A nanobody against archaeal elongation factor 1-beta

The binder covers a patch of strands and loops on archaeal elongation factor 1-beta, where a loop phenylalanine and several aliphatic side chains lie among lysines and acidic residues. The structures and outcomes described here are computed predictions, plausible but untested by experiment.

Target sequence: MGRVLVTLKILPDGVESNLDELTEKLKNLDVGKFNSIEKEPIAFGLVALKPSYVVEDSGGVSDLLEEKAREIAGVKAAEVVDATLV

Starting nanobody: QVQLVESGGGLVQPGGSLRLSCAASRSISGNYGVGWYRQAPGKERESVASHFGPDDINYADSVKGRFTISRDNAKNTVYLQMNSLKPEDTAVYYCTTISLRRIRVSWGQGTQVTVSS

Predicted structure:
């Protein structure tokens, strides 16, 4: 059973979003093991967050990560943008 | 990817009005934030207006009350109505979209607005 490093791209609700608070929530998703998080400026004052997690390479884990991230208050959008065997 | 084409720029006297249009190459209804940036010579590009929905419209302080962003989803077109124009509004204006599904930004080529006597 292999392991995968999965990276999400997260768009906060708006420019007034508390990125530190959202970062803490993303670190604590309880799906796989949190690895790292980066900020990516987008447009109109919005900053995307790109957390990554090490997960087991089993069906549906990436979808579960997306779903859990979307459930966090203050998340407008979430998408898996990378998955690499580790 | 969305292609964006601006039109409606030109030369106008102070106090005048212009309406900028931005035609999108595909549907921008639903899953797109839209907006306008501008860049004056020697200055950084700055956000002018954004529209993420009827209840999520924002303007730069320098244009608030004078500029109005709108969108016509049936025509895949974004508008910027610019009233009471000032020389400091002189810039290249860029139409901008954010795909909320892909979290990806697209830029138009820009249209020049010059406000001069």
């Amino acid at each position: 059973m292999g392991r995968v490093l999965v990276t999400l791209k997260i768009l906060p609700d708006g420019v007034e979003s508390n990125l530190d608070e959202l970062t803490e929530k993303l670190k604590n998703l309880d799906v796989g093991k949190f690895n790292s998080i980066e900020k990516e400026p987008i447009a109109f004052g919005l900053v995307a967050l790109k957390p990554s997690y090490v997960v087991e390479d089993s069906g549906g884990v990436s979808d579960l990560l997306e779903e859990k991230a979307r459930e966090i208050a203050g998340v407008k959008a979430a998408e898996v943008v990378d998955a690499t065997l580790v | 990817q969305v292609q964006l084409v601006e039109s409606g720029g030109g030369l106008v006297q102070p106090g005048g009005s212009l309406r900028l249009s931005c035609a999108a190459s595909r549907s921008i209804s639903g899953n797109y934030g839209v907006g306008w940036y501008r860049q004056a010579p020697g200055k950084e590009r700055e956000s002018v207006a954004s529209h993420f929905g009827p209840d999520d419209i924002n303007y730069a302080d320098s244009v608030k009350g004078r500029f109005t962003i709108s969108r016509d989803n049936a025509k895949n077109t974004v508008y910027l109505q610019m009233n009471s124009l000032k020389p400091e509004d002189t810039a290249v204006y860029y139409c901008t979209t954010i795909s909320l599904r892909r979290i990806r930004v697209s830029w138009g080529q820009g249209t020049q607005v010059t406000v001069s006597s």

Residues are numbered sequentially along each chain, without an antibody numbering scheme.

At the start, the target's Phe44 is surrounded by the binder's Tyr37, Ser50, Phe52, Thr96 and Ile98, and Tyr37 hydrogen-bonds to its backbone. The binder's CDR3 extends across the target's strands, while its Asp56 and Arg102 form salt bridges with the target's Lys76 and Glu79, respectively.

Design 1. Carrying S50W and I103V, the binder is predicted to bind far more weakly than the starting design. Before the edits, its Ser50 in CDR2 lies against the target's Phe44, and its Ile103 in CDR3 touches the target's Lys9, Ile10, Leu11, Ile42 and Ala77, with a backbone hydrogen bond to Lys9. Afterwards, no reliable pose emerges. Tryptophan may crowd Phe44, or the shorter valine may leave a gap.

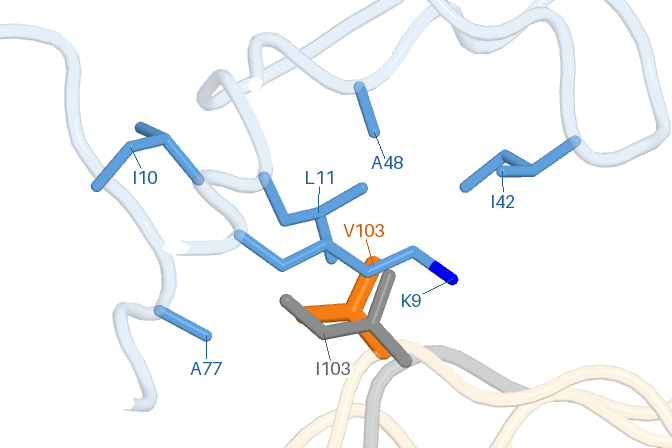
I103V near the target's Lys9, Ile10, Leu11, Ile42 and Ala77, with the old side chain gray, the new one orange and target residues blue. Dashes in these pictures mark polar contacts in a single prediction; the description keeps to bonds found in a majority of the models.

Design 2. The F52L and R102G variant shows better predicted binding. The binder's Leu52 keeps the phenylalanine's contact with the target's Leu46 but leaves Phe44. In CDR3, Gly102 trades the salt bridge to the target's Glu79 for a backbone hydrogen bond. The binder's Tyr32 also gains contact with the target's Leu11 and Leu46 and hydrogen-bonds to the Asp13 backbone. The loops may be settling more closely, though neither edit can be credited alone. Both carry forward.

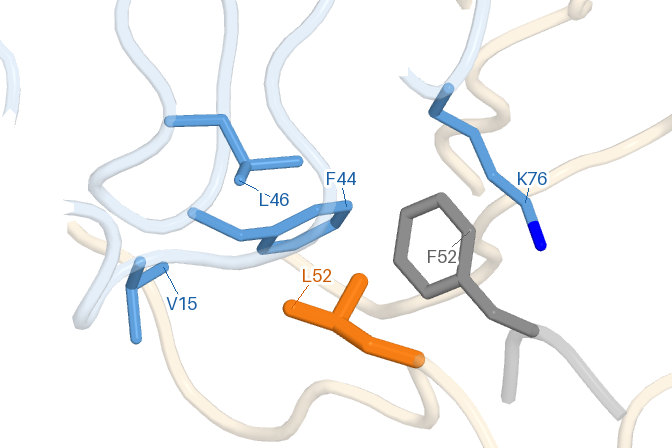
F52L with the target's Val15, Phe44, Leu46 and Lys76.

Design 3. With V34Y and G35V applied, predicted binding falls sharply from the best design so far. The binder's Val34 and Gly35, in CDR1, only graze the target's Phe44, and the variant has no credible placement. Both edits add bulk where there may be little room.

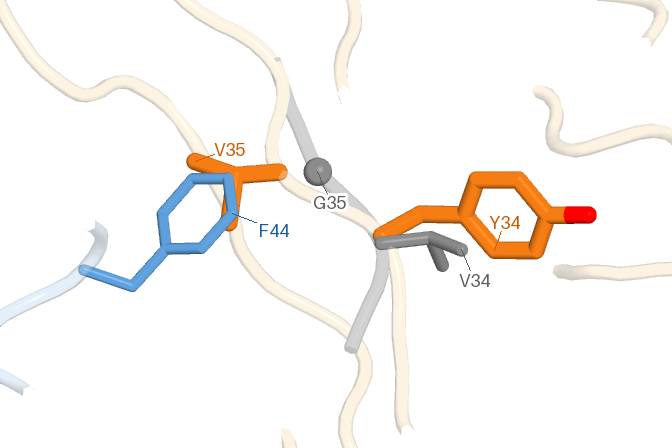
V34Y and G35V laid onto the earlier pose beside the target's Phe44.

Design 4. For binding to the target, L100M with R101L is predicted to be harmful. In the binder's CDR3, Met100 keeps the leucine's contact with the target's Lys76 and adds Ala77. Leu101, like the arginine, only skims the target's Glu79. The contacts do not explain the loss, although removing a positive charge near that glutamate could contribute.

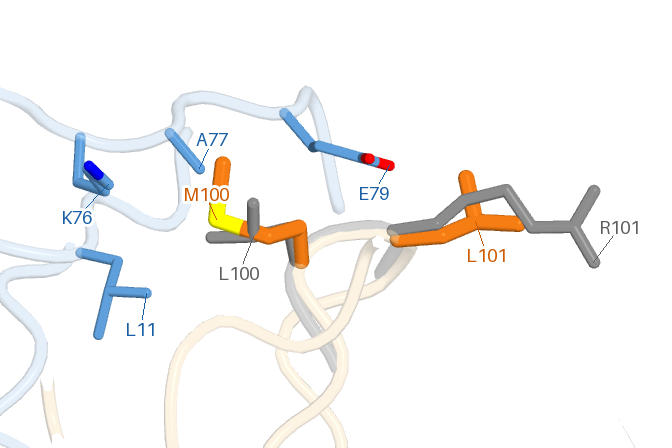
L100M and R101L near the target's Leu11, Lys76, Ala77 and Glu79.

Design 5. The R101Y and I103L mutant looks like a step backward in the model. The binder's Tyr101 stays at the fringe of the target's Glu79. Leu103 retains the backbone hydrogen bond and touches the target's Lys9 and Leu11, but loses Ile10 and Ala77. Isoleucine branches closer to the backbone than leucine, a shape that may fit these strands better.

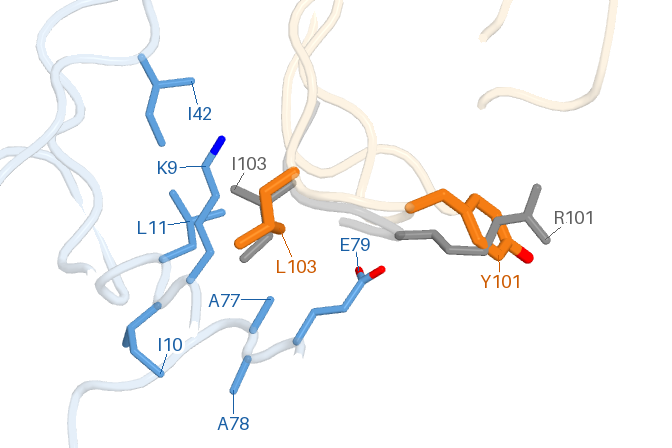
R101Y and I103L with the target's Lys9, Ile10, Leu11, Ala77 and Glu79.

Design 6. Carrying G35R and R101N, the binder is expected to be severely impaired. The original residues make only glancing contact, Gly35 with the target's Phe44 and Arg101 with its Glu79, yet the variant yields no dependable pose. Forcing a long, charged side chain next to Phe44 is a plausible cause, though R101N may contribute.

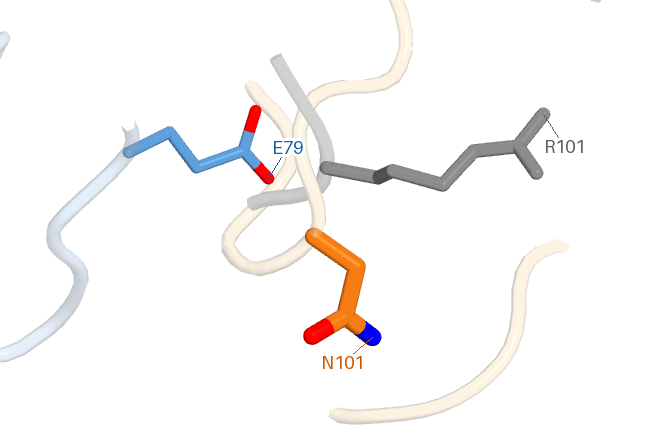
R101N laid onto the earlier pose near the target's Glu79.

Design 7. The L52F and P54D variant shows essentially unchanged predicted binding and is not kept. Restoring the binder's Phe52 adds the target's Phe44 to the existing Leu46 contact, while its position 54 has no consistent target contact as either proline or aspartate. Position 52 appears to accept either hydrophobic residue.

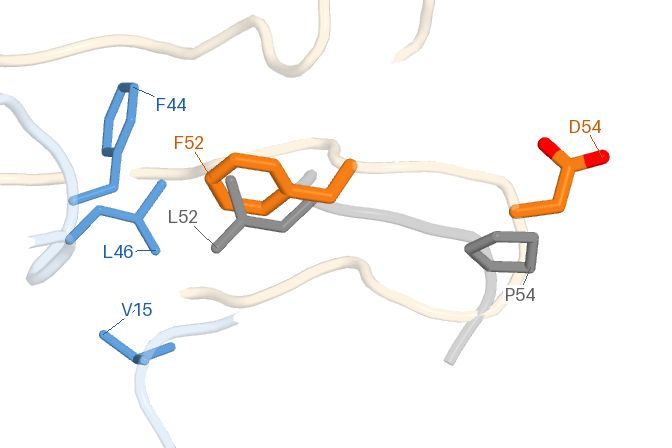
L52F and P54D with the target's Val15, Phe44 and Leu46.

Design 8. With S50N and L100T applied, binding is presumably reduced, going by the model. The binder's Asn50 still meets the target's Phe44, as serine does. Thr100 touches the target's Ala77 but gives up the leucine's contact with Lys76. A short, polar residue may be poorly suited to covering the hydrocarbon stem of that lysine, although the cost of S50N is not separated out.

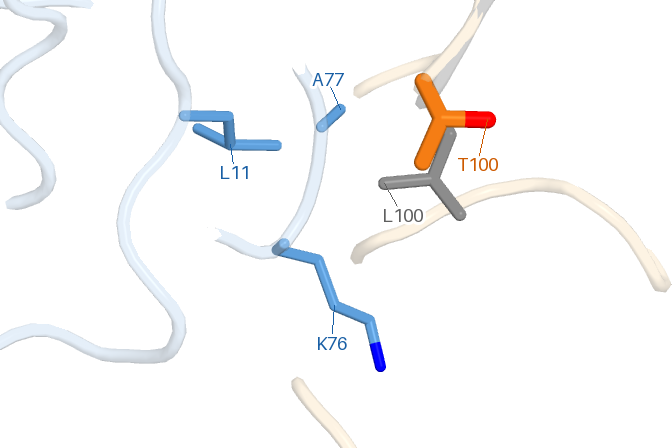
L100T near the target's Leu11, Lys76 and Ala77.

Design 9. G33F with D56N is predicted to be beneficial. The binder's Gly33 has no lasting target contact, whereas Phe33 reaches from CDR1 to the target's Leu11, Leu46 and Lys76. Its neighbour Tyr32 gives up its contacts with the target's Leu11, Leu46 and Asp13. The binder's Asp56 has already lost steady contact by this stage, and Asn56 brushes the target's Asp13 and Gly14. The ring probably covers hydrophobic surface, while the amide may sit more comfortably than a negative charge beside an acidic loop. Both edits join the best design so far.

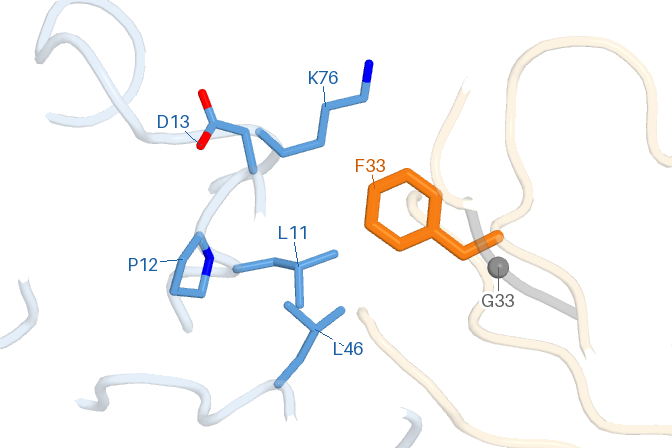
G33F among the target's Leu11, Pro12, Asp13, Leu46 and Lys76.

Design 10. The F33L and L100Q mutant looks like a setback for predicted binding. The binder's Leu33 keeps the target's Lys76 but no longer reaches Leu11 or Leu46. Gln100 touches the same lysine, as leucine does, but is more polar. The lost contacts suggest that position 33 benefits from the reach of a ring as well as its hydrophobicity.

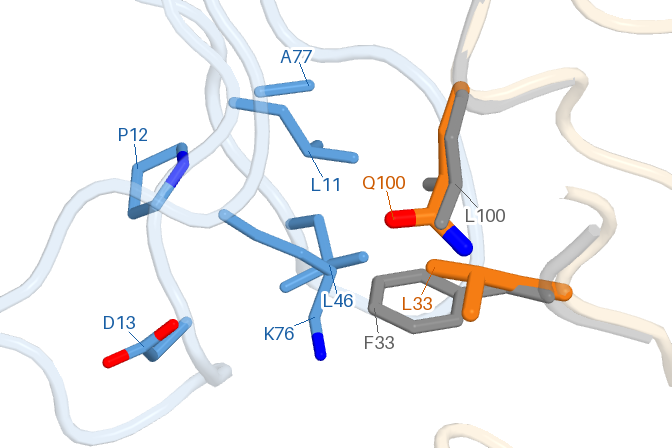
F33L and L100Q with the target's Leu11, Leu46, Lys76 and Ala77.

Design 11. Carrying F33R and G35L, the binder is predicted to be greatly weakened, and it cannot be placed with confidence. Its Arg33 substitutes a positive charge for the ring lying against the target's Leu11, Leu46 and Lys76. Leu35 adds bulk where glycine just reaches the target's Phe44. Either could be disruptive.

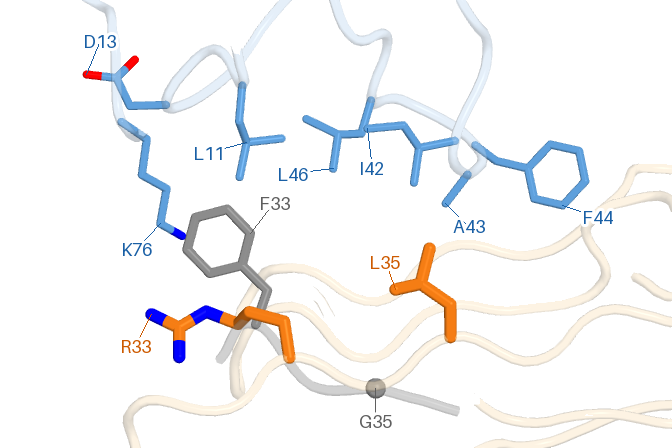
F33R and G35L near the target's Leu11, Phe44, Leu46 and Lys76.

Design 12. The V34M and L100F variant shows stronger predicted binding. The binder's Met34, like valine, has only marginal contact with the target's Phe44, while Phe100 keeps the target's Lys76 and adds Leu11. Elsewhere, the binder's Ile98 gains the target's Leu11 and its Phe33 gains Asp13, although its Leu52 loses a contact with Phe44. Fuller burial of Leu11 is a reasonable explanation, but V34M may share the credit. Both edits are kept.

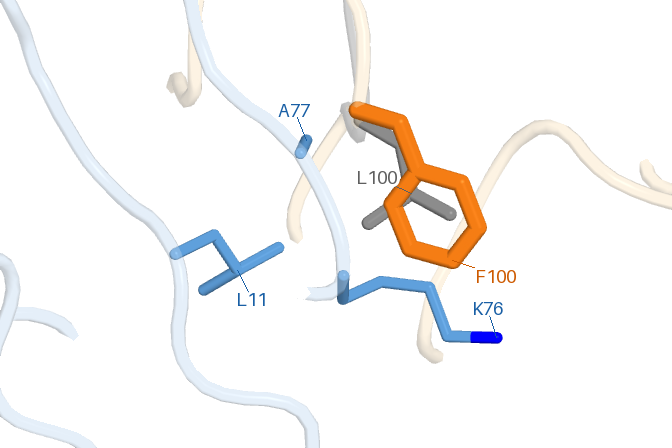
L100F with the target's Leu11, Lys76 and Ala77.

Design 13. With F33E and I103L applied, modelled binding is greatly reduced. The binder's Glu33 forms a salt bridge with the target's Lys76 but abandons Leu11, Asp13 and Leu46. Leu103 again loses the target's Ile10 and Ala77, and this time the hydrogen bond to Lys9 too. The binder's Ile98 also leaves Leu11. Its Leu52 gains Phe44, and Leu52 and Gly102 make backbone hydrogen bonds to the target's Lys76 and Glu79, respectively. These gains apparently cannot repay the lost hydrophobic fit.

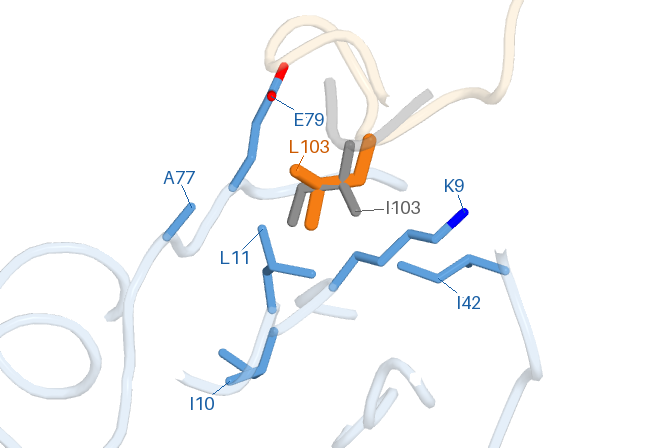
I103L beside the target's Lys9, Ile10, Leu11, Ile42 and Ala77.

Design 14. For predicted binding, G30S with G53S is inconsequential. Neither binder position, in CDR1 and CDR2 respectively, holds a stable target contact before or after, so the small serines probably have little to gain or disturb. The best design so far stands.

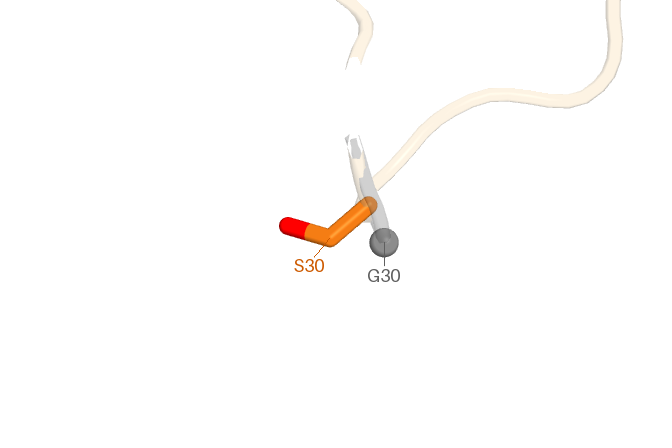
G30S, with no target residue close enough to be drawn.

Design 15. The N56Y and I103D mutant looks like a major step backward in the model, which finds no convincing pose. The binder's Asn56 only skirts the target loop from Asp13 to Glu16, where tyrosine might crowd. The likelier problem is Asp103, which puts a charge where isoleucine lies against the target's Ile10, Leu11 and Ala77.

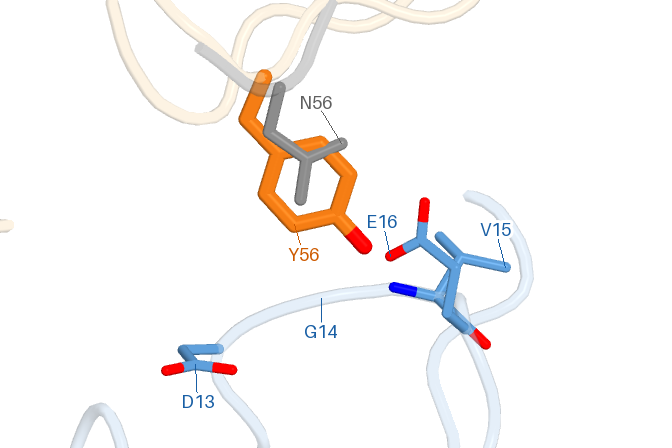
N56Y laid onto the earlier pose by the target's Asp13, Gly14, Val15 and Glu16.

Design 16. Carrying G35V and R101Y, the binder is expected to bind far more poorly. The light contacts of its Gly35 with the target's Phe44 and its Arg101 with Glu79 give way to an uncertain pose. R101Y is compatible with a defined pose in design 5, whereas every variant that replaces Gly35 loses one. This points to a lack of room at position 35, though it is never edited alone.

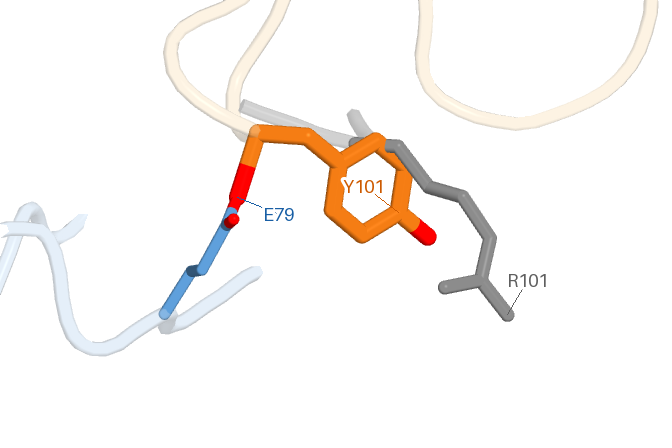
R101Y near the target's Glu79.

Design 17. The T96R and F100R variant shows much poorer predicted binding, and the pose shifts. The binder's Arg96 leaves the target's Phe44 for a salt bridge with Glu40. Arg100 loses the target's Leu11 and only grazes Lys76, Ala77 and Glu79. The binder's Phe33 moves from the target's Leu11, Asp13 and Lys76 to Ile42, while its Tyr32 takes up Leu11 and Lys76. Long, charged side chains seem to dislodge the hydrophobic contacts despite the new salt bridge.

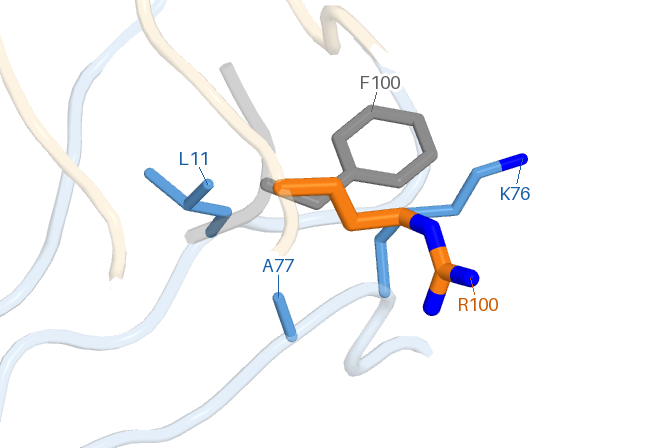
F100R with the target's Leu11, Lys76 and Ala77.

The best overall is design 12, which carries G33F, V34M, F52L, D56N, L100F and R102G. It is predicted to bind far better than the starting nanobody, with a confidently modelled interface.

Final sequence: QVQLVESGGGLVQPGGSLRLSCAASRSISGNYFMGWYRQAPGKERESVASHLGPDNINYADSVKGRFTISRDNAKNTVYLQMNSLKPEDTAVYYCTTISFRGIRVSWGQGTQVTVSS

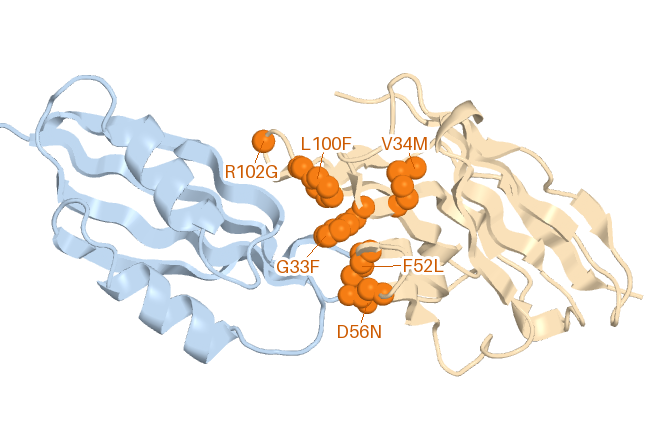
The final complex, with the target pale blue, the binder pale orange and side chains that differ from the start shown as orange spheres.

The predictions favor a binder that encloses the target's Phe44 and covers the hydrophobic surface around Leu11. At Phe44, this means keeping the binder's Tyr37 with its hydrogen bond, compact residues at Ser50 and Thr96, and glycine at 35. The binder's Ile98 links this region to Leu11 and, with Val105, covers the target's Ile42 and Ala43.

Among the residues tried, phenylalanine is favored at binder positions 33 and 100, where both rings meet the target's Leu11 and Lys76. Position 52 can take leucine or phenylalanine against the target's Leu46. Position 103 favors isoleucine, which fits against the target's Ile10, Leu11 and Ala77 while its backbone bonds to Lys9. Arg101 is worth keeping, since every design that replaces it fares worse, although its role is unclear.

The predictions argue against bulk at binder position 35 and against charges at 33, 96, 100 or 103, even when they offer a salt bridge. Because all edits come in pairs, these preferences for single positions remain inferences.